# Interface mutations in a minibinder against IGDCC4

The target is an Ig-like domain of mouse immunoglobulin superfamily DCC subclass member 4 (IGDCC4).

Target sequence: PAISQAPEALSRTRASTARFVCRASGEPRPALHWLHDGIPLRPNGRVKVQGGGGSLVITQIGLQDAGYYQCVAENSAGTACAAAPLA

Starting binder sequence: MSEEELIRLLRKNMREMKDRNGVVMLIRFSNGGFRVVLIDSNGRAKLIRSKKPELYEIIKRAVLRLAKEFKVKEVRIIDVEPQ

Co-folded model of the target and the binder:
Amino acid sequence: PAISQAPEALSRTRASTARFVCRASGEPRPALHWLHDGIPLRPNGRVKVQGGGGSLVITQIGLQDAGYYQCVAENSAGTACAAAPLA
Amino acid sequence: MSEEELIRLLRKNMREMKDRNGVVMLIRFSNGGFRVVLIDSNGRAKLIRSKKPELYEIIKRAVLRLAKEFKVKEVRIIDVEPQ
């Protein structure tokens, strides 16, 4: 699989909202999931994955949300990955 | 994946990225597994996973050595705490 649209670096102030977008291509159609600093992302009331996995929204940003967010695309043919920081 | 295969893959991925402004992250999970994440300054990334806790210290030494060899400026060692 391949990342056709990688997430972009973002800088946000405390309590604001960030949105990362990631799109992938490949056959079979790849599944998308997100990591925060290499750790599987845990959706909750502030952190939501939308758009079939390709959209990540983080509201009420605090210091713990800083770091690198990785989009991982996987299918039976392999894995592709892209990342962007939230500062 | 064996020790030799992990080290070979780690070296290959660092060589392919060749980005001193990139970051290498080594993440150890409380269940004993670990991951290496490599991210270049253009947002390209590589992910290496292992469920073998006995390989962690060996891979940690390899990450530090290879990051110095390829002049990667940022290396992060992360231990994920149990809940």
């Amino acid at each position: 699989p391949a990342i056709s649209q990688a997430p972009e670096a973002l800088s946000r102030t405390r309590a604001s909202t960030a949105r990362f977008v990631c799109r992938a291509s490949g056959e079979p159609r790849p599944a998308l999931h997100w990591l925060h600093d290499g750790i599987p992302l845990r959706p909750n009331g502030r952190v939501k994955v939308q758009g079939g996995g390709g959209s990540l929204v983080i509201t009420q940003i605090g210091l713990q949300d800083a770091g690198y967010y990785q989009c991982v695309a996987e299918n039976s043919a392999g894995t592709a990955c892209a990342a962007a920081p939230l500062a | 994946m064996s020790e030799e295969e992990l080290i070979r893959l780690l070296r290959k991925n660092m060589r392919e990225m060749k980005d001193r402004n990139g970051v290498v992250m080594l993440i150890r999970f409380s269940n004993g597994g670990f991951r290496v994440v490599l991210i270049d300054s253009n947002g390209r990334a590589k992910l290496i996973r292992s469920k073998k806790p006995e390989l962690y210290e060996i891979i940690k030494r390899a990450v530090l050595r290879l990051a110095k060899e390829f002049k990667v400026k940022e290396v992060r060692i992360i231990d994920v705490e149990p809940q």

All structures and effects on binding described here are computed, and none is measured experimentally.

## Binder strand 3 and the surrounding sheet

The Gly43Leu+Ala45Met+Arg49Lys substitutions in the binder reduce predicted affinity for the target. Initially, binder Gly43 and Ala45 form backbone hydrogen bonds with target Ala83 and Cys81, respectively, and Arg49 forms a salt bridge with target Glu74. The mutant cannot be placed reliably, perhaps because larger side chains obstruct this strand pairing.

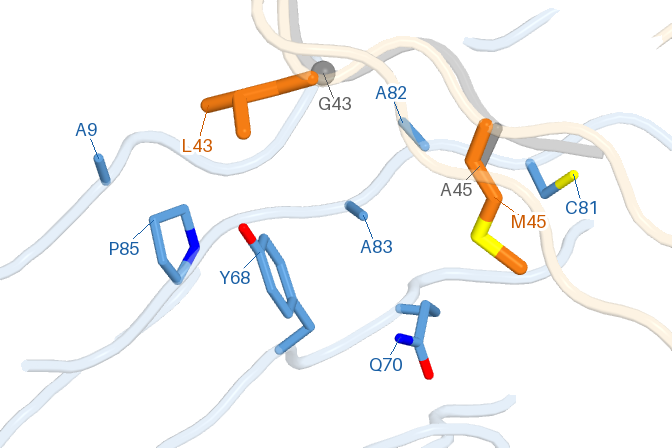
Ala45Met and Gly43Leu near target Cys81, Ala82 and Ala83, with old side chains gray, new ones orange and target residues blue. These views use one predicted model apiece and draw its polar contacts as dashes; the text goes by what most predictions agree on, which may be fewer bonds.

In the starting binder, Ile27Val+Leu47Ser+Arg49Thr reduces predicted binding. The original residues contact target Gly38, Val72 and Glu74, respectively, whereas the mutant has no well-defined pose. Short polar residues at positions 47 and 49 would plausibly sacrifice both hydrophobic packing and the salt bridge.

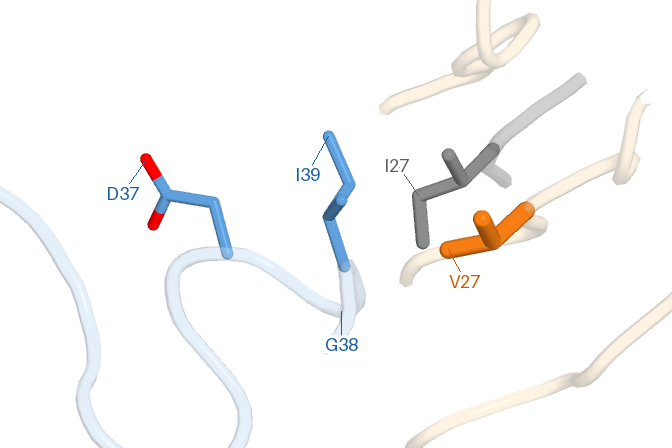
Ile27Val beside target Asp37, Gly38 and Ile39.

Predicted binding worsens with Arg35Glu+Glu74Ala+Arg76Val in the binder. Beforehand, binder Arg35 only grazes the target, binder Glu74 makes no stable contact, and Arg76 pairs with target Asp37 while resting against target Tyr68. Losing that charge pair may contribute, but the mutant's placement is uncertain.

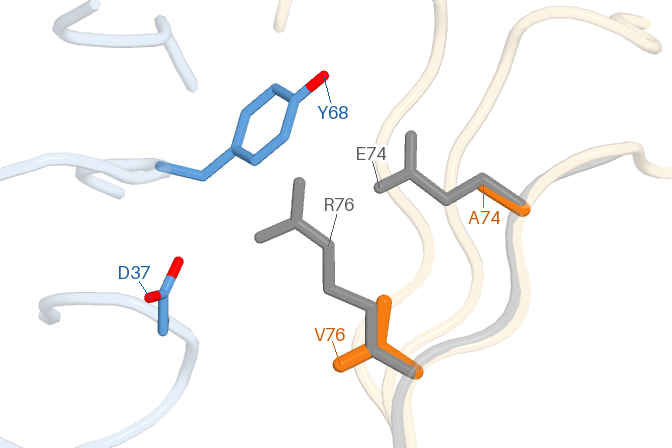
Arg76Val and Glu74Ala laid onto the earlier pose, with target Asp37 and Tyr68.

With Ile27Val+Arg35Asn+Asp40Ala, the binder is predicted to bind far more strongly than the starting design. Val27 retains the packing on target Gly38, and Asn35 replaces arginine's glancing contacts with a hydrogen bond to that glycine's backbone. Binder position 40 has no persistent contact before or after. The new hydrogen bond is a plausible cause, although no mutation is tested alone. This becomes the best design so far, and all three mutations are carried forward.

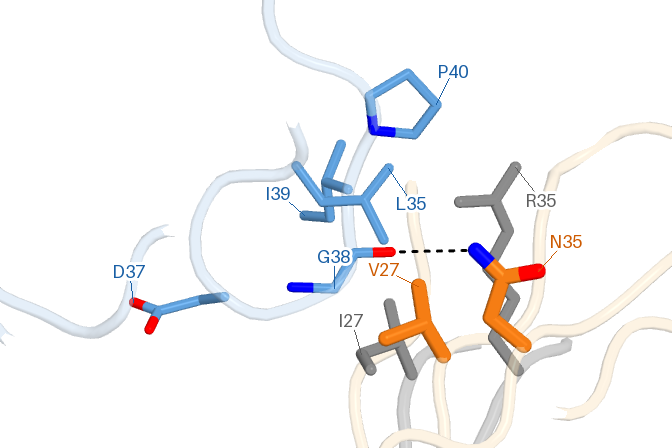
Ile27Val and Arg35Asn with target Leu35 and the Asp37 to Pro40 loop.

## Contacts around target Asp37 and Cys81

The Met25Gln+Ala45Val+Leu47Trp substitutions sharply reduce predicted affinity. In the best design so far, binder Met25 lies against target Asp37 and Tyr68, Ala45 against target Cys81 and Ala82, and Leu47 against target Leu35, Val72 and Cys81. No reliable complex emerges for the mutant, possibly because valine and tryptophan overcrowd strand 3.

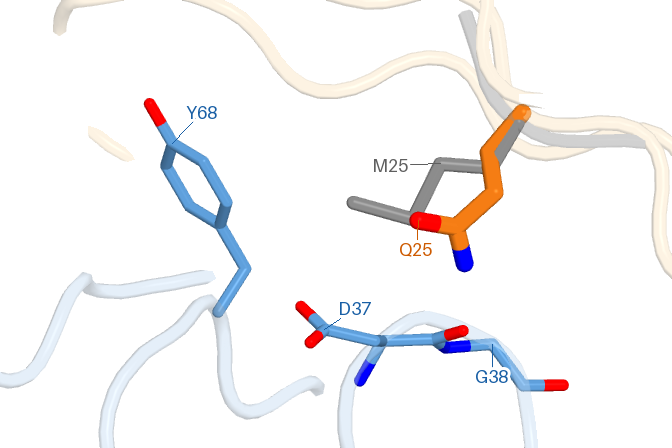
Met25Gln laid onto the earlier pose, near target Asp37, Gly38 and Tyr68.

In this binder, Arg49Lys+Arg76Glu+Ile78His reduces modelled binding. Lys49 preserves the salt bridge to target Glu74. Glu76, however, loses the bridge to target Asp37, and His78 loses isoleucine's faint contacts with target Asp37 and Ile39. Charge reversal near an acidic target residue is a likely contributor.

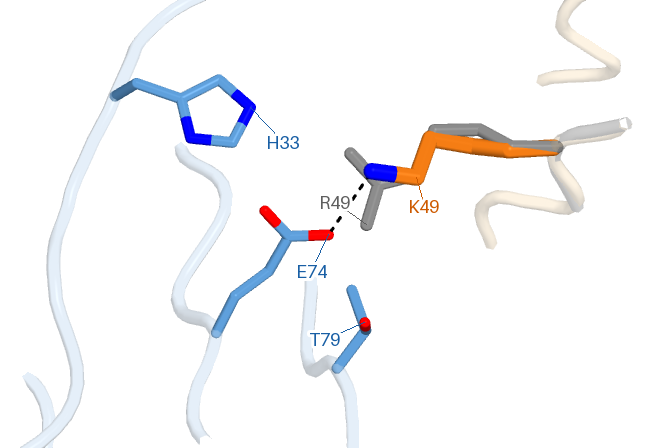
Arg49Lys with target His33, Glu74 and Thr79.

Predicted binding worsens greatly with Ala45Glu+Gln83Asn in the binder. Binder Gln83 only brushes target Arg42, whereas Ala45 sits against target Cys81 and Ala82. The mutant's pose is unresolved, but a long, charged side chain at the closely packed position 45 seems the likelier liability.

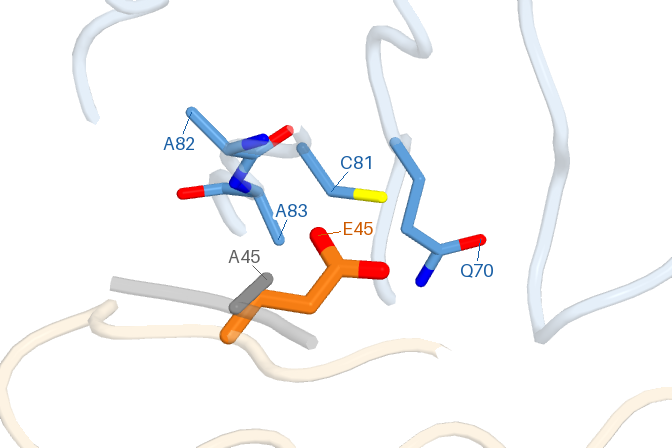
Ala45Glu with target Gln70, Cys81, Ala82 and Ala83.

With Val27Ile+Ala45Val, the binder is expected to bind far more weakly than the best design so far. No dependable pose is obtained. Both isoleucine and valine at binder position 27 contact target Gly38 in earlier designs, so suspicion falls on Val45, whose branched side chain may not fit against target Cys81 and Ala82.

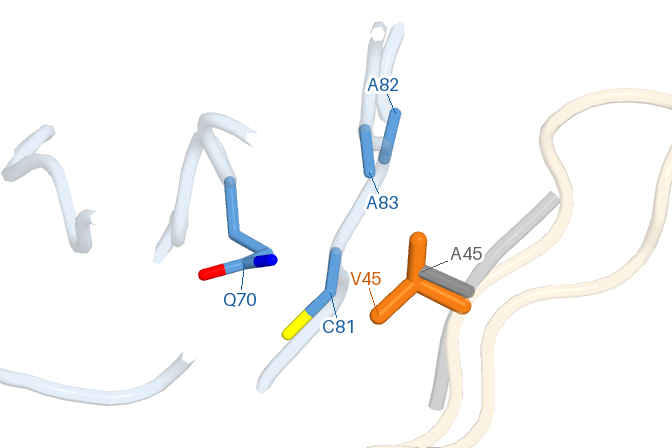
Ala45Val beside target Gln70 and Cys81 to Ala83.

The Asn35Asp+Ala45Pro substitutions reduce computed affinity. The binder adopts a different pose: residue 35 hydrogen-bonds to and packs against target Tyr68 instead of bonding to target Gly38, and residue 45 moves from target Cys81 and Ala82 to target Asp37. Proline lacks a backbone amide hydrogen and suits strands poorly, which may explain the rearrangement.

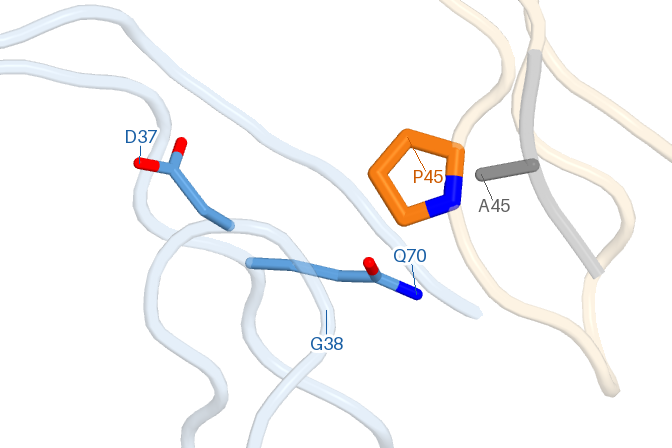
Ala45Pro with the old binder laid onto the new pose, near target Asp37, Gly38 and Gln70.

In this binder, Leu47Ala alone greatly reduces predicted binding. Leucine covers a hydrophobic patch formed by target Leu35, Val72 and Cys81, and without it the binder cannot be positioned with confidence. A methyl group is probably too short to cover this surface.

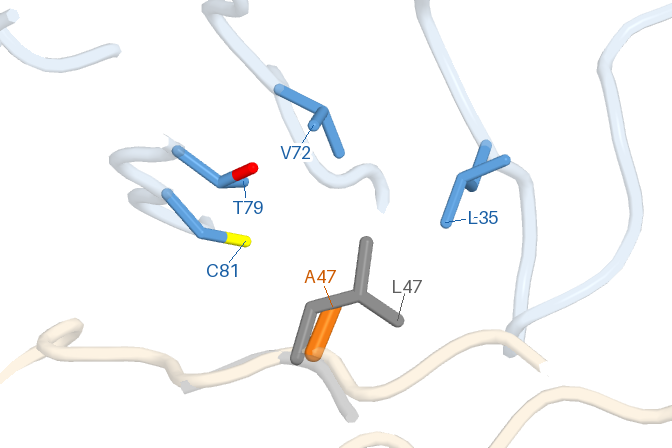
Leu47Ala with target Leu35, Val72, Thr79 and Cys81.

## The target's Asp37 to Pro40 loop and adjacent strands

Computed binding worsens markedly with Met25Ala+Ile78Met in the binder. Ala25 scarcely reaches target Asp37 and loses methionine's contact with target Tyr68, while residue 78 stays marginal. Binder Val27 and Val37 gain packing on target Ile39 and Gly38, respectively, but apparently too little to offset the truncation at position 25.

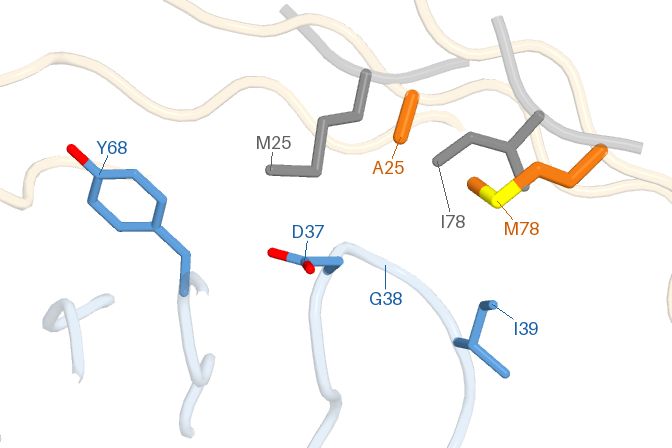
Met25Ala and Ile78Met with target Asp37, Gly38, Ile39 and Tyr68.

With Phe29Tyr+Gly43Val+Val80Gln, the binder is predicted to bind much more weakly than the best design so far. The three positions keep their respective contacts with target Pro40, Ala83 and Ile39. Tyr29 gains a hydrogen bond to the target Gly38 backbone while binder Asn35 loses its own, suggesting competition for that site. Polar Gln80 may also suit target Ile39 poorly, although the contacts do not clearly explain so large a loss.

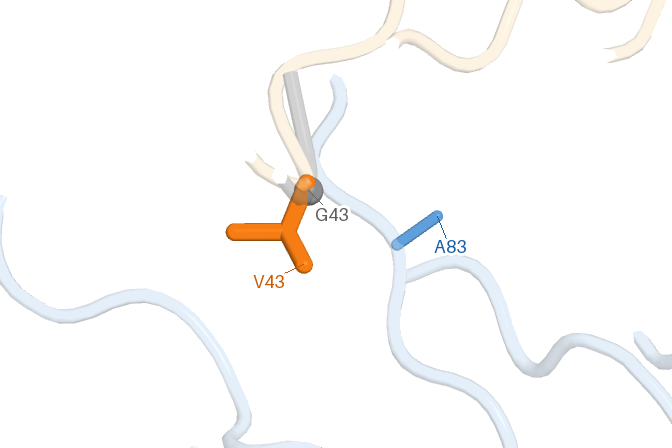
Gly43Val beside target Ala83.

The Met25Arg+Pro82Asn substitutions enhance predicted affinity. Arg25 gives up methionine's contact with target Tyr68 but still lies against target Asp37 and adds a salt bridge to it. Binder Val27 gains contact with target Ile39, and packing on target Gln70 passes from binder Ile39 to binder Ala45. Because residue 82 makes no lasting contact in either form, the new charge pair is the likelier cause. Both mutations are carried forward.

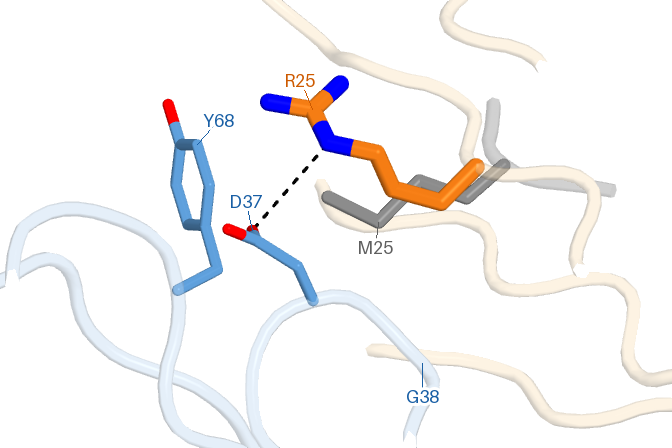
Met25Arg with target Asp37, Gly38 and Tyr68.

In this updated binder, Phe29Ile+Ile78Val strongly reduces modelled binding. Ile29 still meets target Pro40, and Val78 loses only faint contacts. Elsewhere, binder Leu47 gains packing on target Cys81, but Val23 leaves target Tyr68, Arg25 loses its salt bridge, and Gly43 loses its backbone bond to target Ala83. The smaller side chains may change how the whole sheet sits.

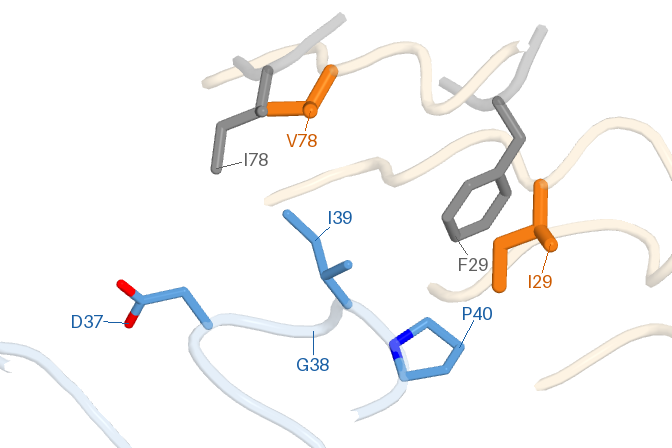
Phe29Ile and Ile78Val along target residues Asp37 to Pro40.

Predicted binding worsens substantially with Ala45Thr+Arg76Ile in the binder. In the best design so far, Ala45 nestles against target Gln70, Cys81 and Ala82, while Arg76 now only skims target Asp37. The mutant has no trustworthy pose, and crowding by the branched threonine is a reasonable but unproven explanation.

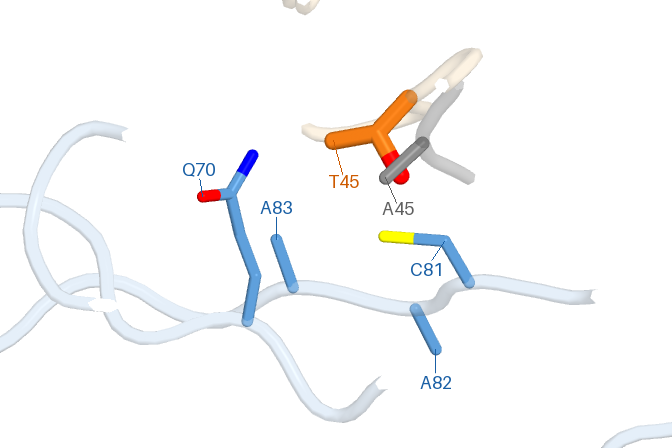
Ala45Thr with target Gln70, Cys81, Ala82 and Ala83.

With Val80Ala, the binder is predicted to bind more strongly than the best design so far. Both side chains rest against target Ile39, so the contacts do not explain the gain, though alanine may fit the loop more easily. The mutation is kept.

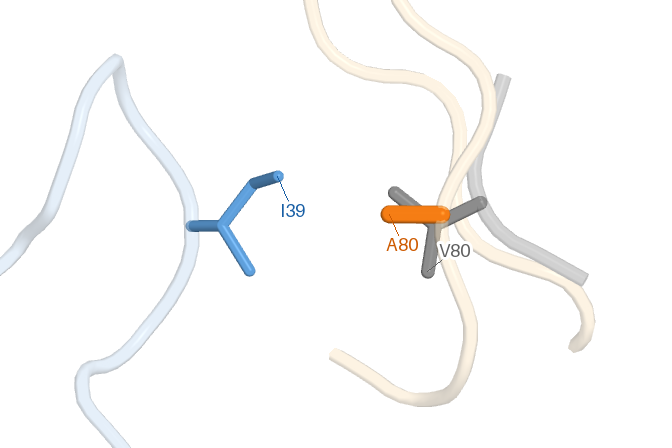
Val80Ala beside target Ile39.

The Arg25Asn substitution greatly reduces predicted affinity. Asn25 still contacts target Asp37 but cannot form the salt bridge, and packing on target Gln70 reverts from binder Ala45 to binder Ile39. This single mutation supports the inference that arginine's charge and reach matter here.

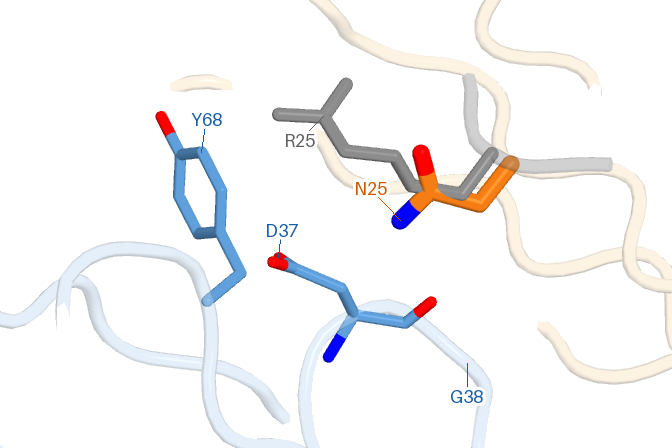
Arg25Asn with target Asp37, Gly38 and Tyr68.

## The interface as a whole

The best design overall carries Met25Arg+Ile27Val+Arg35Asn+Asp40Ala+Val80Ala+Pro82Asn. It has a confidently modelled interface and is predicted to bind far more strongly than the starting design.

Final binder sequence: MSEEELIRLLRKNMREMKDRNGVVRLVRFSNGGFNVVLIASNGRAKLIRSKKPELYEIIKRAVLRLAKEFKVKEVRIIDAENQ

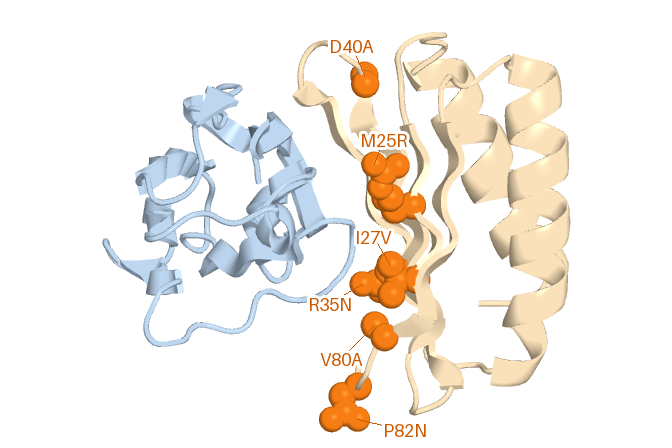
The final complex, with the target pale blue, the binder pale orange and side chains that differ from the start as orange spheres.

Along the target's strands, the predictions favor small binder residues beside a hydrophobic anchor. Gly43 bonds to the backbone of target Ala83, Ala45 fits against target Gln70, Cys81 and Ala82, and Leu47 covers target Leu35 and Val72. Binder Val23 and Ile39 add nonpolar packing on target Tyr68, and a positive residue at position 49 pairs with target Glu74.

At the target's loop, the predictions favor binder Arg25 opposite target Asp37, Asn35 as a hydrogen-bond partner for target Gly38, Phe29 against target Pro40, and compact Val27 and Ala80 against target Ile39. Only the preferences at positions 25, 47 and 80 rest on single mutations, so the others are more tentative.

The predictions disfavor shortening binder residue 25 or 47 and, in combined mutations, replacing Phe29 or Gly43 or making position 76 acidic. Every design that puts a larger residue in place of Ala45 is also predicted to bind more weakly.